# Side-chain changes in a minibinder against a Staphylococcus pathogenicity island protein

The target is a pathogenicity island protein from Staphylococcus.

Target sequence: MLDLKNKITKYISTNNGTSFVEIENIFEENNYEYNGNVAFCNRENTNIIFWTGWKQEAINIMVELLNDKKIVMEPCELLIYLVDGKRLKLPILNKPSDAKELCWLPVSFKIKGV

Starting binder: QLAPKYTLEIIDSSLGEGGGWVLARINRPDELIERPYEYDTERQKAAYAEMKKLARQGKIEETEKLYNEFLAEEAQ

Folding the sequences together gives this model.
Amino acid sequence: MLDLKNKITKYISTNNGTSFVEIENIFEENNYEYNGNVAFCNRENTNIIFWTGWKQEAINIMVELLNDKKIVMEPCELLIYLVDGKRLKLPILNKPSDAKELCWLPVSFKIKGV
Amino acid sequence: QLAPKYTLEIIDSSLGEGGGWVLARINRPDELIERPYEYDTERQKAAYAEMKKLARQGKIEETEKLYNEFLAEEAQ
């Protein structure tokens, strides 16, 4: 677990703008089972989903990195996910909103503070 | 009015101080996932490297052009 968090952080440090799809590849390379039925959502409007299809423990890995201020999550272009080969089938946002139905806000990660 | 196709049940709203996130259980998460093209082909791997390089440099217009060219060839 700690080794996995370090590998994720190192990857992000050399791949500014890392997507959830790239992190899934890291999980797979390390034989970590991440699949589940949990969604990672905006607190202020839970209609906004950042990603899903992971188990809670896998999402918590990313939450711990965010809470420890190791990484920053920010909105990104849909194109990033298209290039990485995986997307959510939901209406797309480019920034937080008052969306009244489920939608996807694509995000990427970078190292906090450089 | 339409009922949502998907439902969420909040399972963790106590994320760290100042976070902007909650975790929710969602029904049918696998129906939300889509792969827009065949992954892990030799052609995809070659196109991916160039597109990601440009994207990381912030060259979004050029990246989109290459992606659309790749996608058009994939549909043949």

Every structure and binding outcome here comes from computation, not from experiment.

## Arg25 to Lys, Tyr37 to Ile, Lys52 to Ala, Tyr67 to Leu

With these four changes, the binder is predicted to bind more weakly than the starting design, which remains the parent. Binder Tyr37 hydrogen bonds to the target backbone at Leu82, Val83 and Gly85, which an isoleucine side chain cannot do. Alanine removes the salt bridges from binder Lys52 to target Glu22 and Asp84, while the binder's Lys25 and Leu67 only graze surfaces their predecessors rest against. Any of these losses could contribute.

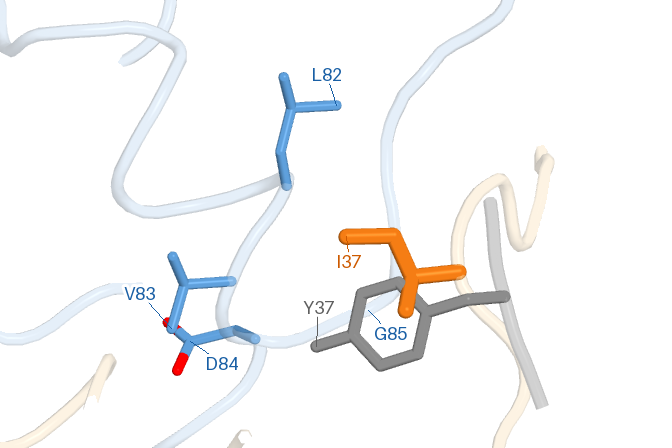
Binder Tyr37 to Ile beside target Leu82, Val83, Asp84 and Gly85, with the old side chain gray, the new one orange and target residues blue. These views use one predicted model apiece and draw its polar contacts as dashes; the text counts only contacts that most of the models share.

## Arg25 to His, Glu34 to Asp

Predicted binding is essentially unchanged, and the parent stays. Binder Asp34 keeps glutamate's backbone hydrogen bond with target Arg87 and its packing against target Arg87 and Lys89, so a shorter acid appears to suit this basic patch too. Binder His25 gives up most of the contact with target Asn37 at no evident cost.

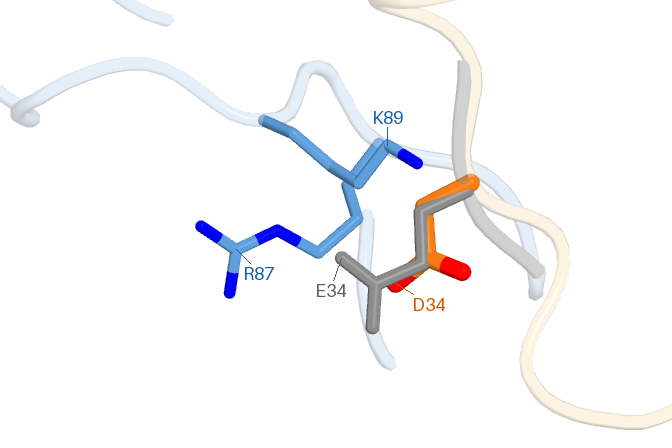
Binder Glu34 to Asp, with target Arg87 and Lys89.

## Trp21 to Val, Val22 to Phe, Lys52 to Asn, Tyr67 to Leu

The result is a large predicted loss, and the variant is dropped. The model cannot place it reliably, so only the parent's contacts offer clues. There, binder Trp21 lies against target Phe40 and Leu66, and binder Val22 pairs its backbone with target Cys41. Shrinking one and enlarging the other may disturb this strand, while the binder also loses the charge of Lys52 and the ring of Tyr67.

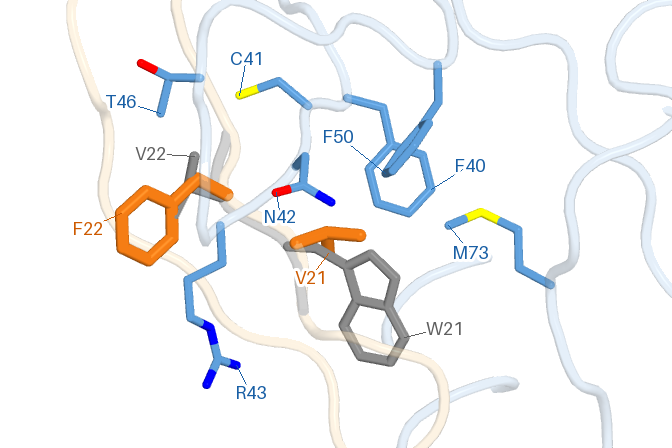
Binder Trp21 to Val and Val22 to Phe, near target Phe40, Cys41 and Arg43.

## Ile11 to Ser, Ile60 to Phe

This pair brings a predicted gain and becomes the parent. Binder Ile60 contacts only target Glu77, whereas phenylalanine also reaches target Leu79 and Ile80, plausibly burying more nonpolar surface. Binder Ser11 gives up contact with target Val38. Elsewhere, binder Arg25 gains a hydrogen bond to target Asn37, and binder Tyr39 gains one to the backbone of target Val83. Neither change can be credited alone.

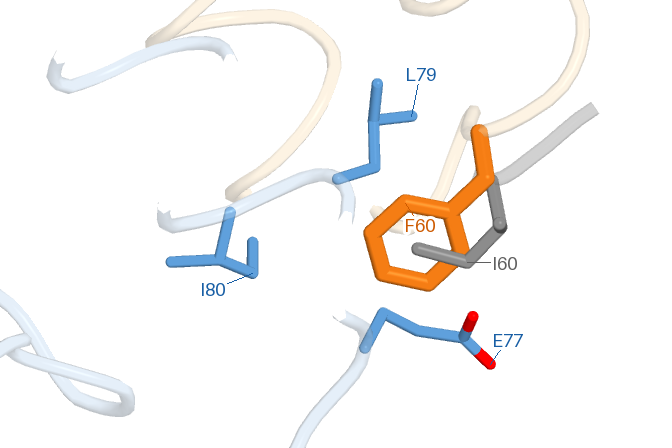
Binder Ile60 to Phe, with target Glu77, Leu79 and Ile80.

## Glu31 to Asn, Leu32 to Val, Phe60 to Trp, Thr63 to Glu

By the model, this variant is much less likely to bind, so the parent stands. Binder Asn31 loses a backbone hydrogen bond to target Lys89, though binder Val32 retains leucine's contacts. Despite its size, binder Trp60 packs only against target Ile80. Binder Glu63 brings a charge against target Leu79 and Val83, which may be costly because nonpolar neighbors cannot replace the water around a carboxylate.

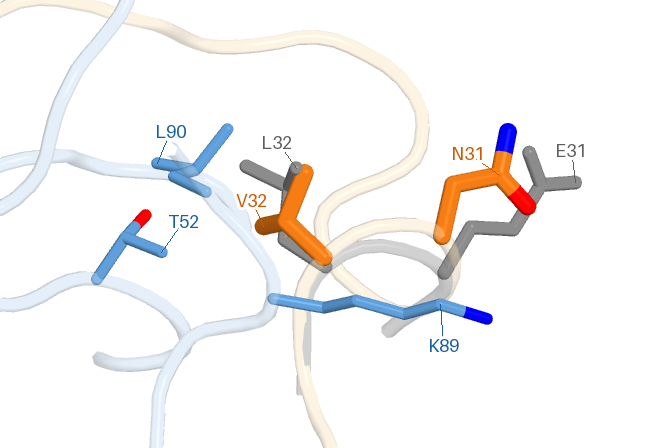
Binder Leu32 to Val and Glu31 to Asn, near target Thr52, Lys89 and Leu90.

## Tyr6 to Met, Gly20 to Ser

The prediction hardly moves, and neither change is kept. Binder Met6 only brushes target Leu102, where tyrosine packs. Binder Ser20 preserves the backbone hydrogen bond with target Arg43, suggesting that this loop has room for a small side chain.

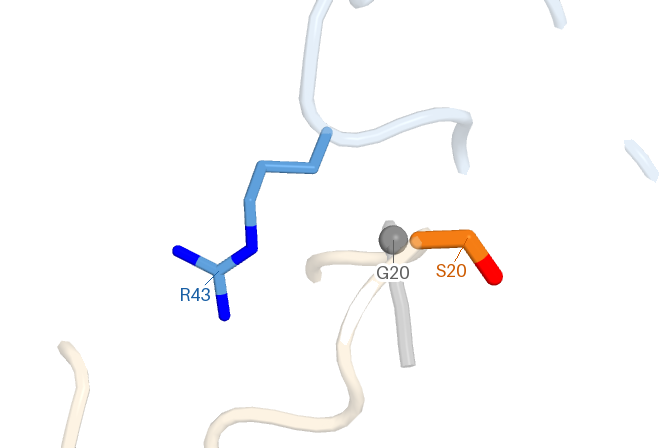
Binder Gly20 to Ser, beside target Arg43.

## Leu32 to Ala, Glu34 to Asp, Lys52 to Ala, Tyr67 to Leu

This variant is predicted to bind far more weakly and is discarded. No dependable bound arrangement emerges. In the parent, binder Leu32 covers target Leu90, binder Lys52 pairs with target Glu22 and Asp84, and binder Tyr67 spans target Leu79, Leu82 and Val83. Trimming all three probably removes too much support. Binder Asp34, tolerated earlier, is a less likely cause.

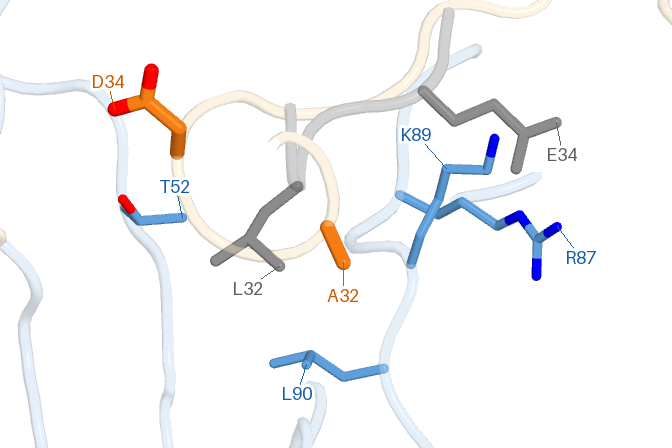
Binder Leu32 to Ala and Glu34 to Asp, with target Arg87, Lys89 and Leu90.

## Ile10 to Val, Tyr48 to Leu, Arg56 to Pro, Glu64 to His

A large predicted loss leaves the parent in place. Binder Arg56 hydrogen bonds to target Asn15 and forms a salt bridge with target Glu22. Proline does neither and, lacking a backbone amide hydrogen, may also distort the binder's second helix. Binder Leu48 loses tyrosine's hydrogen bond to target Asp84, and binder Val10 scarcely reaches target Thr46, so the cause is not isolated.

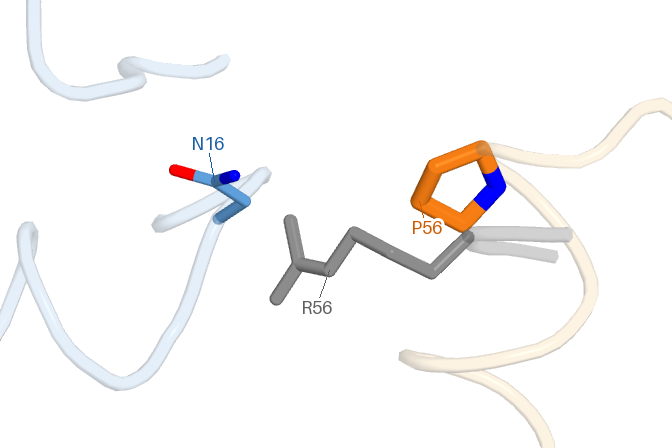
Binder Arg56 to Pro near target Asn16, with the parent laid onto the new pose.

## Glu17 to Asp, Trp21 to Phe, Leu32 to Ala, Lys52 to Ala

The model makes binding much less likely, and these changes are dropped. Binder Phe21 still finds hydrophobic partners in target Phe40, Phe50, Leu66 and Met73. However, binder Ala32 no longer reaches target Leu90, and binder Ala52 cannot pair with target Glu22 or Asp84. The two alanines are plausible causes, and an aromatic ring at binder position 21 does not rescue the combination.

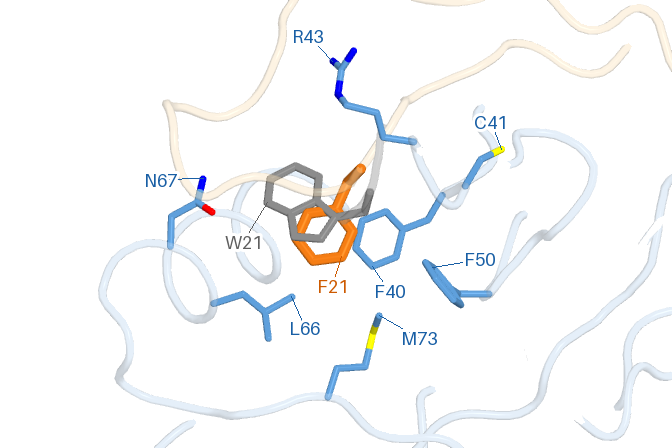
Binder Trp21 to Phe, among target Phe40, Phe50, Leu66 and Met73.

## Leu32 to Glu, Tyr37 to Phe

Weaker binding is predicted, so the parent is retained. Binder Glu32 keeps the backbone bond with target Lys89 but loses the packing against target Leu90, a poor partner for a charged group. Without a hydroxyl, binder Phe37 loses the hydrogen bond to the backbone of target Leu82. The whole binder also shifts, and its Glu34 loses a salt bridge with target Arg87.

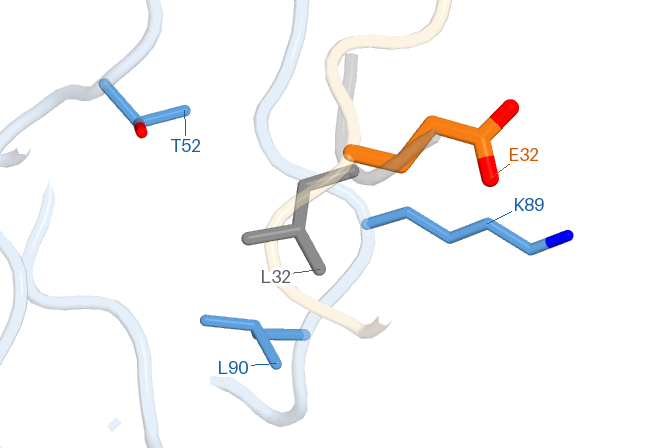
Binder Leu32 to Glu, with target Thr52, Lys89 and Leu90.

## Leu23 to Asn, Glu64 to Ile

Together these give a predicted loss and are not carried forward. Binder Leu23 sits against target Val38, Phe40 and Ile59, whereas the similarly sized but polar asparagine contacts only target Gln56. Binder Ile64 keeps glutamate's contact with target Leu79, which makes the lost hydrophobic packing at binder position 23 the likelier explanation.

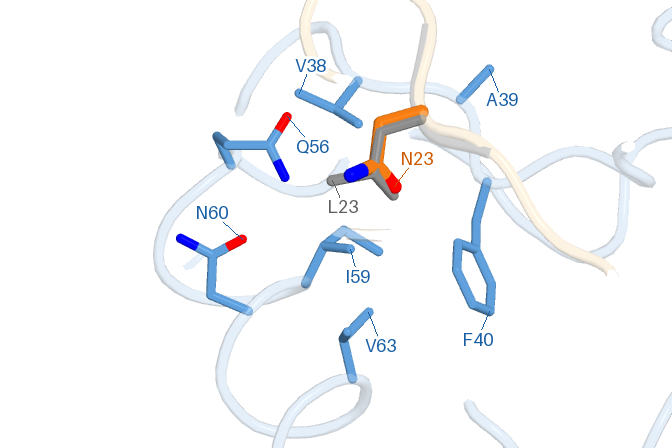
Binder Leu23 to Asn, near target Val38, Phe40, Gln56 and Ile59.

## Glu17 to Lys, Tyr48 to Gln

This variant is predicted to bind more tightly and becomes the parent. Binder Tyr48 lies against target Val83 and Asp84 and hydrogen bonds to the latter. Glutamine trades those contacts for a hydrogen bond to the backbone of target Val83, a role its flexible amide suits. Binder position 17 stays peripheral, grazing target Asn67 instead of Arg43. The binder's Leu8 and Pro36 gain packing against target Thr46 and Arg87, respectively, but the contacts do not clearly explain the gain.

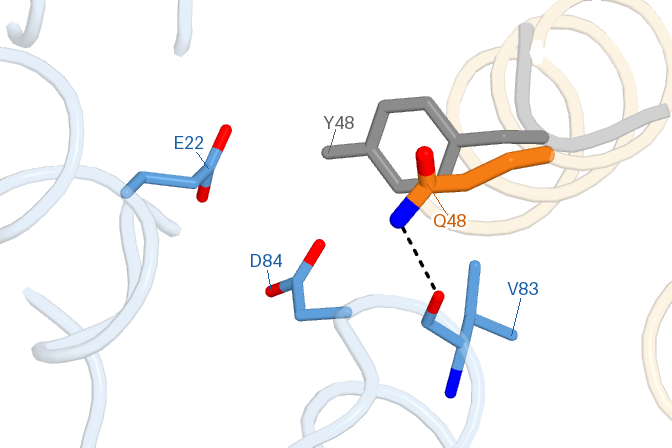
Binder Tyr48 to Gln, with target Glu22, Val83 and Asp84.

## Ser11 to Pro, Arg56 to Leu

Predicted binding stays about level, and the parent is unchanged. Binder position 11 has little target contact to lose. Binder Leu56 gives up arginine's hydrogen bonds to target Asn15 and Asn16 and its salt bridge with target Glu22. These may be dispensable, or offset by new bonds from the binder backbone to target Gln56 and Arg43. Since leucine suits a helix, the earlier loss with binder Pro56 may reflect backbone strain or its accompanying changes.

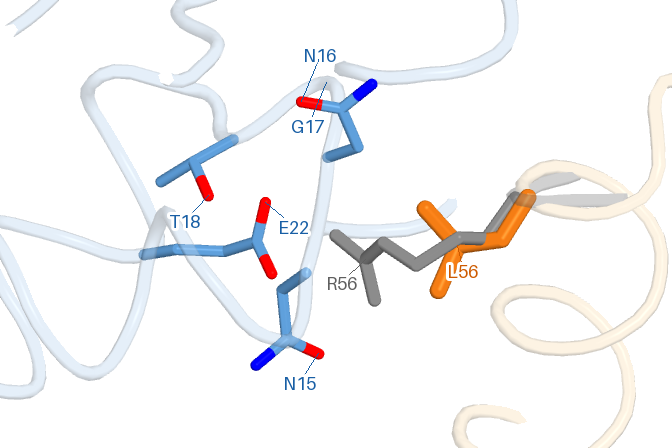
Binder Arg56 to Leu, near target Asn15, Asn16 and Glu22.

## Trp21 to Lys, Leu32 to Asp

This pair is less likely to bind, by the model, and is set aside. Binder Lys21 loses tryptophan's packing against target Phe40 and Leu66, and binder Asp32 loses target Leu90 while keeping its backbone bond. The binder moves, and its Gly20 no longer pairs with target Arg43. Charged side chains appear to be poor substitutes at these nonpolar sites.

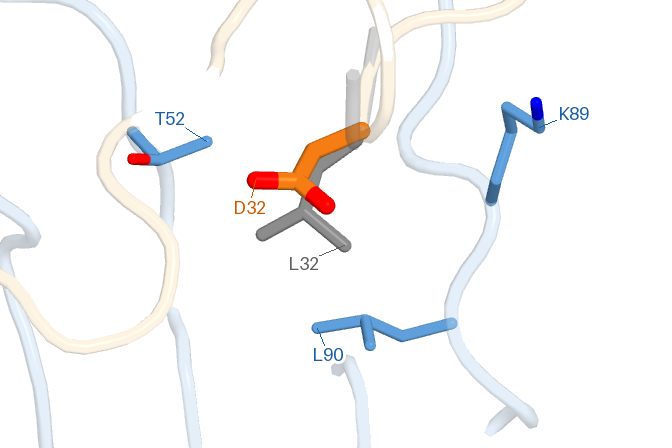
Binder Leu32 to Asp, with target Thr52, Lys89 and Leu90.

## Ala3 to Ser, Ser11 to Ile, Pro36 to Val, Phe60 to Ile

A predicted gain makes this variant the parent. Binder Val36 extends proline's packing against target Gly85 and Arg87 to target Leu82 and Lys86. Unlike proline, it has a backbone amide hydrogen to donate, and both it and binder Tyr37 now form backbone bonds with target Gly85. This longer pairing is a plausible source of the gain, though it is not tested alone.

The binder's Ile11 and Ile60 restore starting residues: the first packs against target Val38 and Gln56, and the second keeps only target Glu77. Binder Ser3 makes no lasting contact.

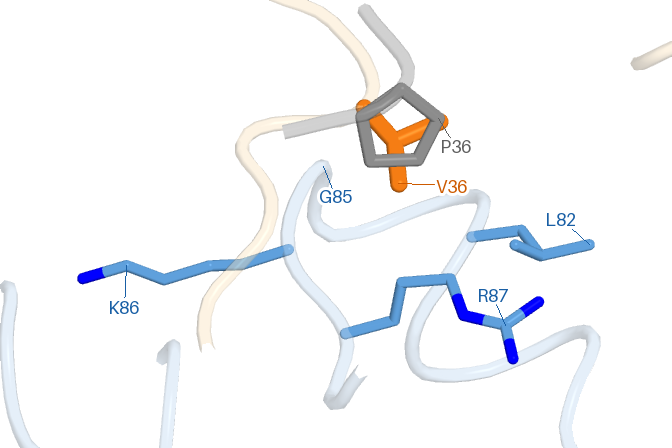
Binder Pro36 to Val, with target Leu82, Gly85, Lys86 and Arg87.

## Gly19 to Trp, Val22 to Leu, Ile26 to Asn, Val36 to Tyr

Much weaker binding is predicted, and the parent stands. Binder Trp19 reaches the hydrophobic patch around target Phe40, and binder Tyr36 adds hydrogen bonds to the backbone of target Tyr81 and Leu82. However, binder Leu22 pairs with target Ala39 instead of Cys41, and binder Asn26 loses both the backbone bond with target Asn37 and the packing against target Ala39. The strand seems to slip out of register, which may outweigh the added contacts.

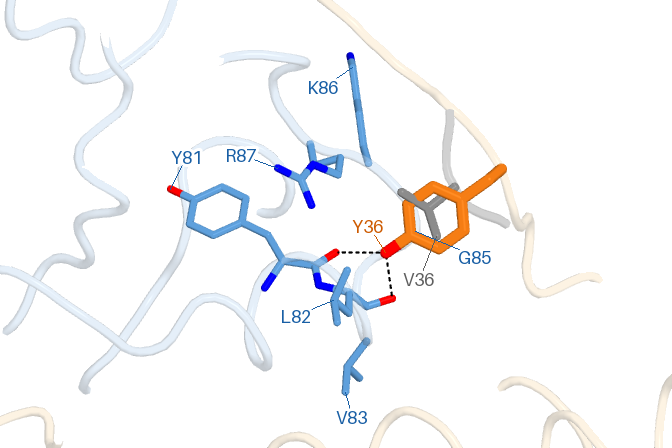
Binder Val36 to Tyr, near target Tyr81, Leu82, Gly85 and Arg87.

## The resulting design and what the predictions favor

The best design carries Ala3 to Ser, Glu17 to Lys, Pro36 to Val and Tyr48 to Gln. It shows a large predicted gain over the start, with a confidently modelled interface.

Final binder: QLSPKYTLEIIDSSLGKGGGWVLARINRPDELIERVYEYDTERQKAAQAEMKKLARQGKIEETEKLYNEFLAEEAQ

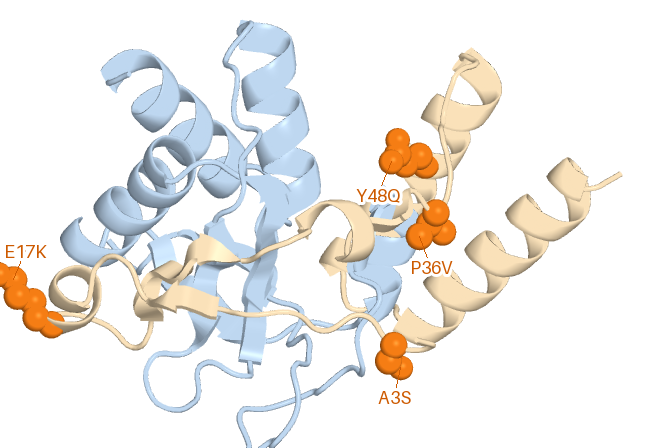
The final complex, with the target pale blue, the binder pale orange and side chains that differ from the start as orange spheres.

The predictions favor two stretches of backbone pairing. Binder positions 20, 22, 24 and 26 follow the target from Arg43 to Asn37, while binder positions 32, 34, 36 and 37 follow it from Lys89 to Gly85. Valine at binder position 36 appears to help extend the second stretch.

Because changes come in groups, side-chain preferences are inferences. The favored binder has an aromatic residue at 21 and leucine at 23 for the patch around target Phe40, isoleucine at 26 for target Ala39, and leucine at 32 for target Leu90. It retains tyrosine at 37. Its helices supply Gln48 for the backbone of target Val83, positively charged Lys52 for target Glu22 and Asp84, and the broad ring of Tyr67 for target Leu79, Leu82 and Val83.

The predictions disfavor combinations that put polar or charged residues at binder positions 21, 23, 26 or 32, shorten its Leu32 or Tyr67, remove the charge of its Lys52, or place proline in its second helix. They also argue against adding bulk at the expense of strand pairing.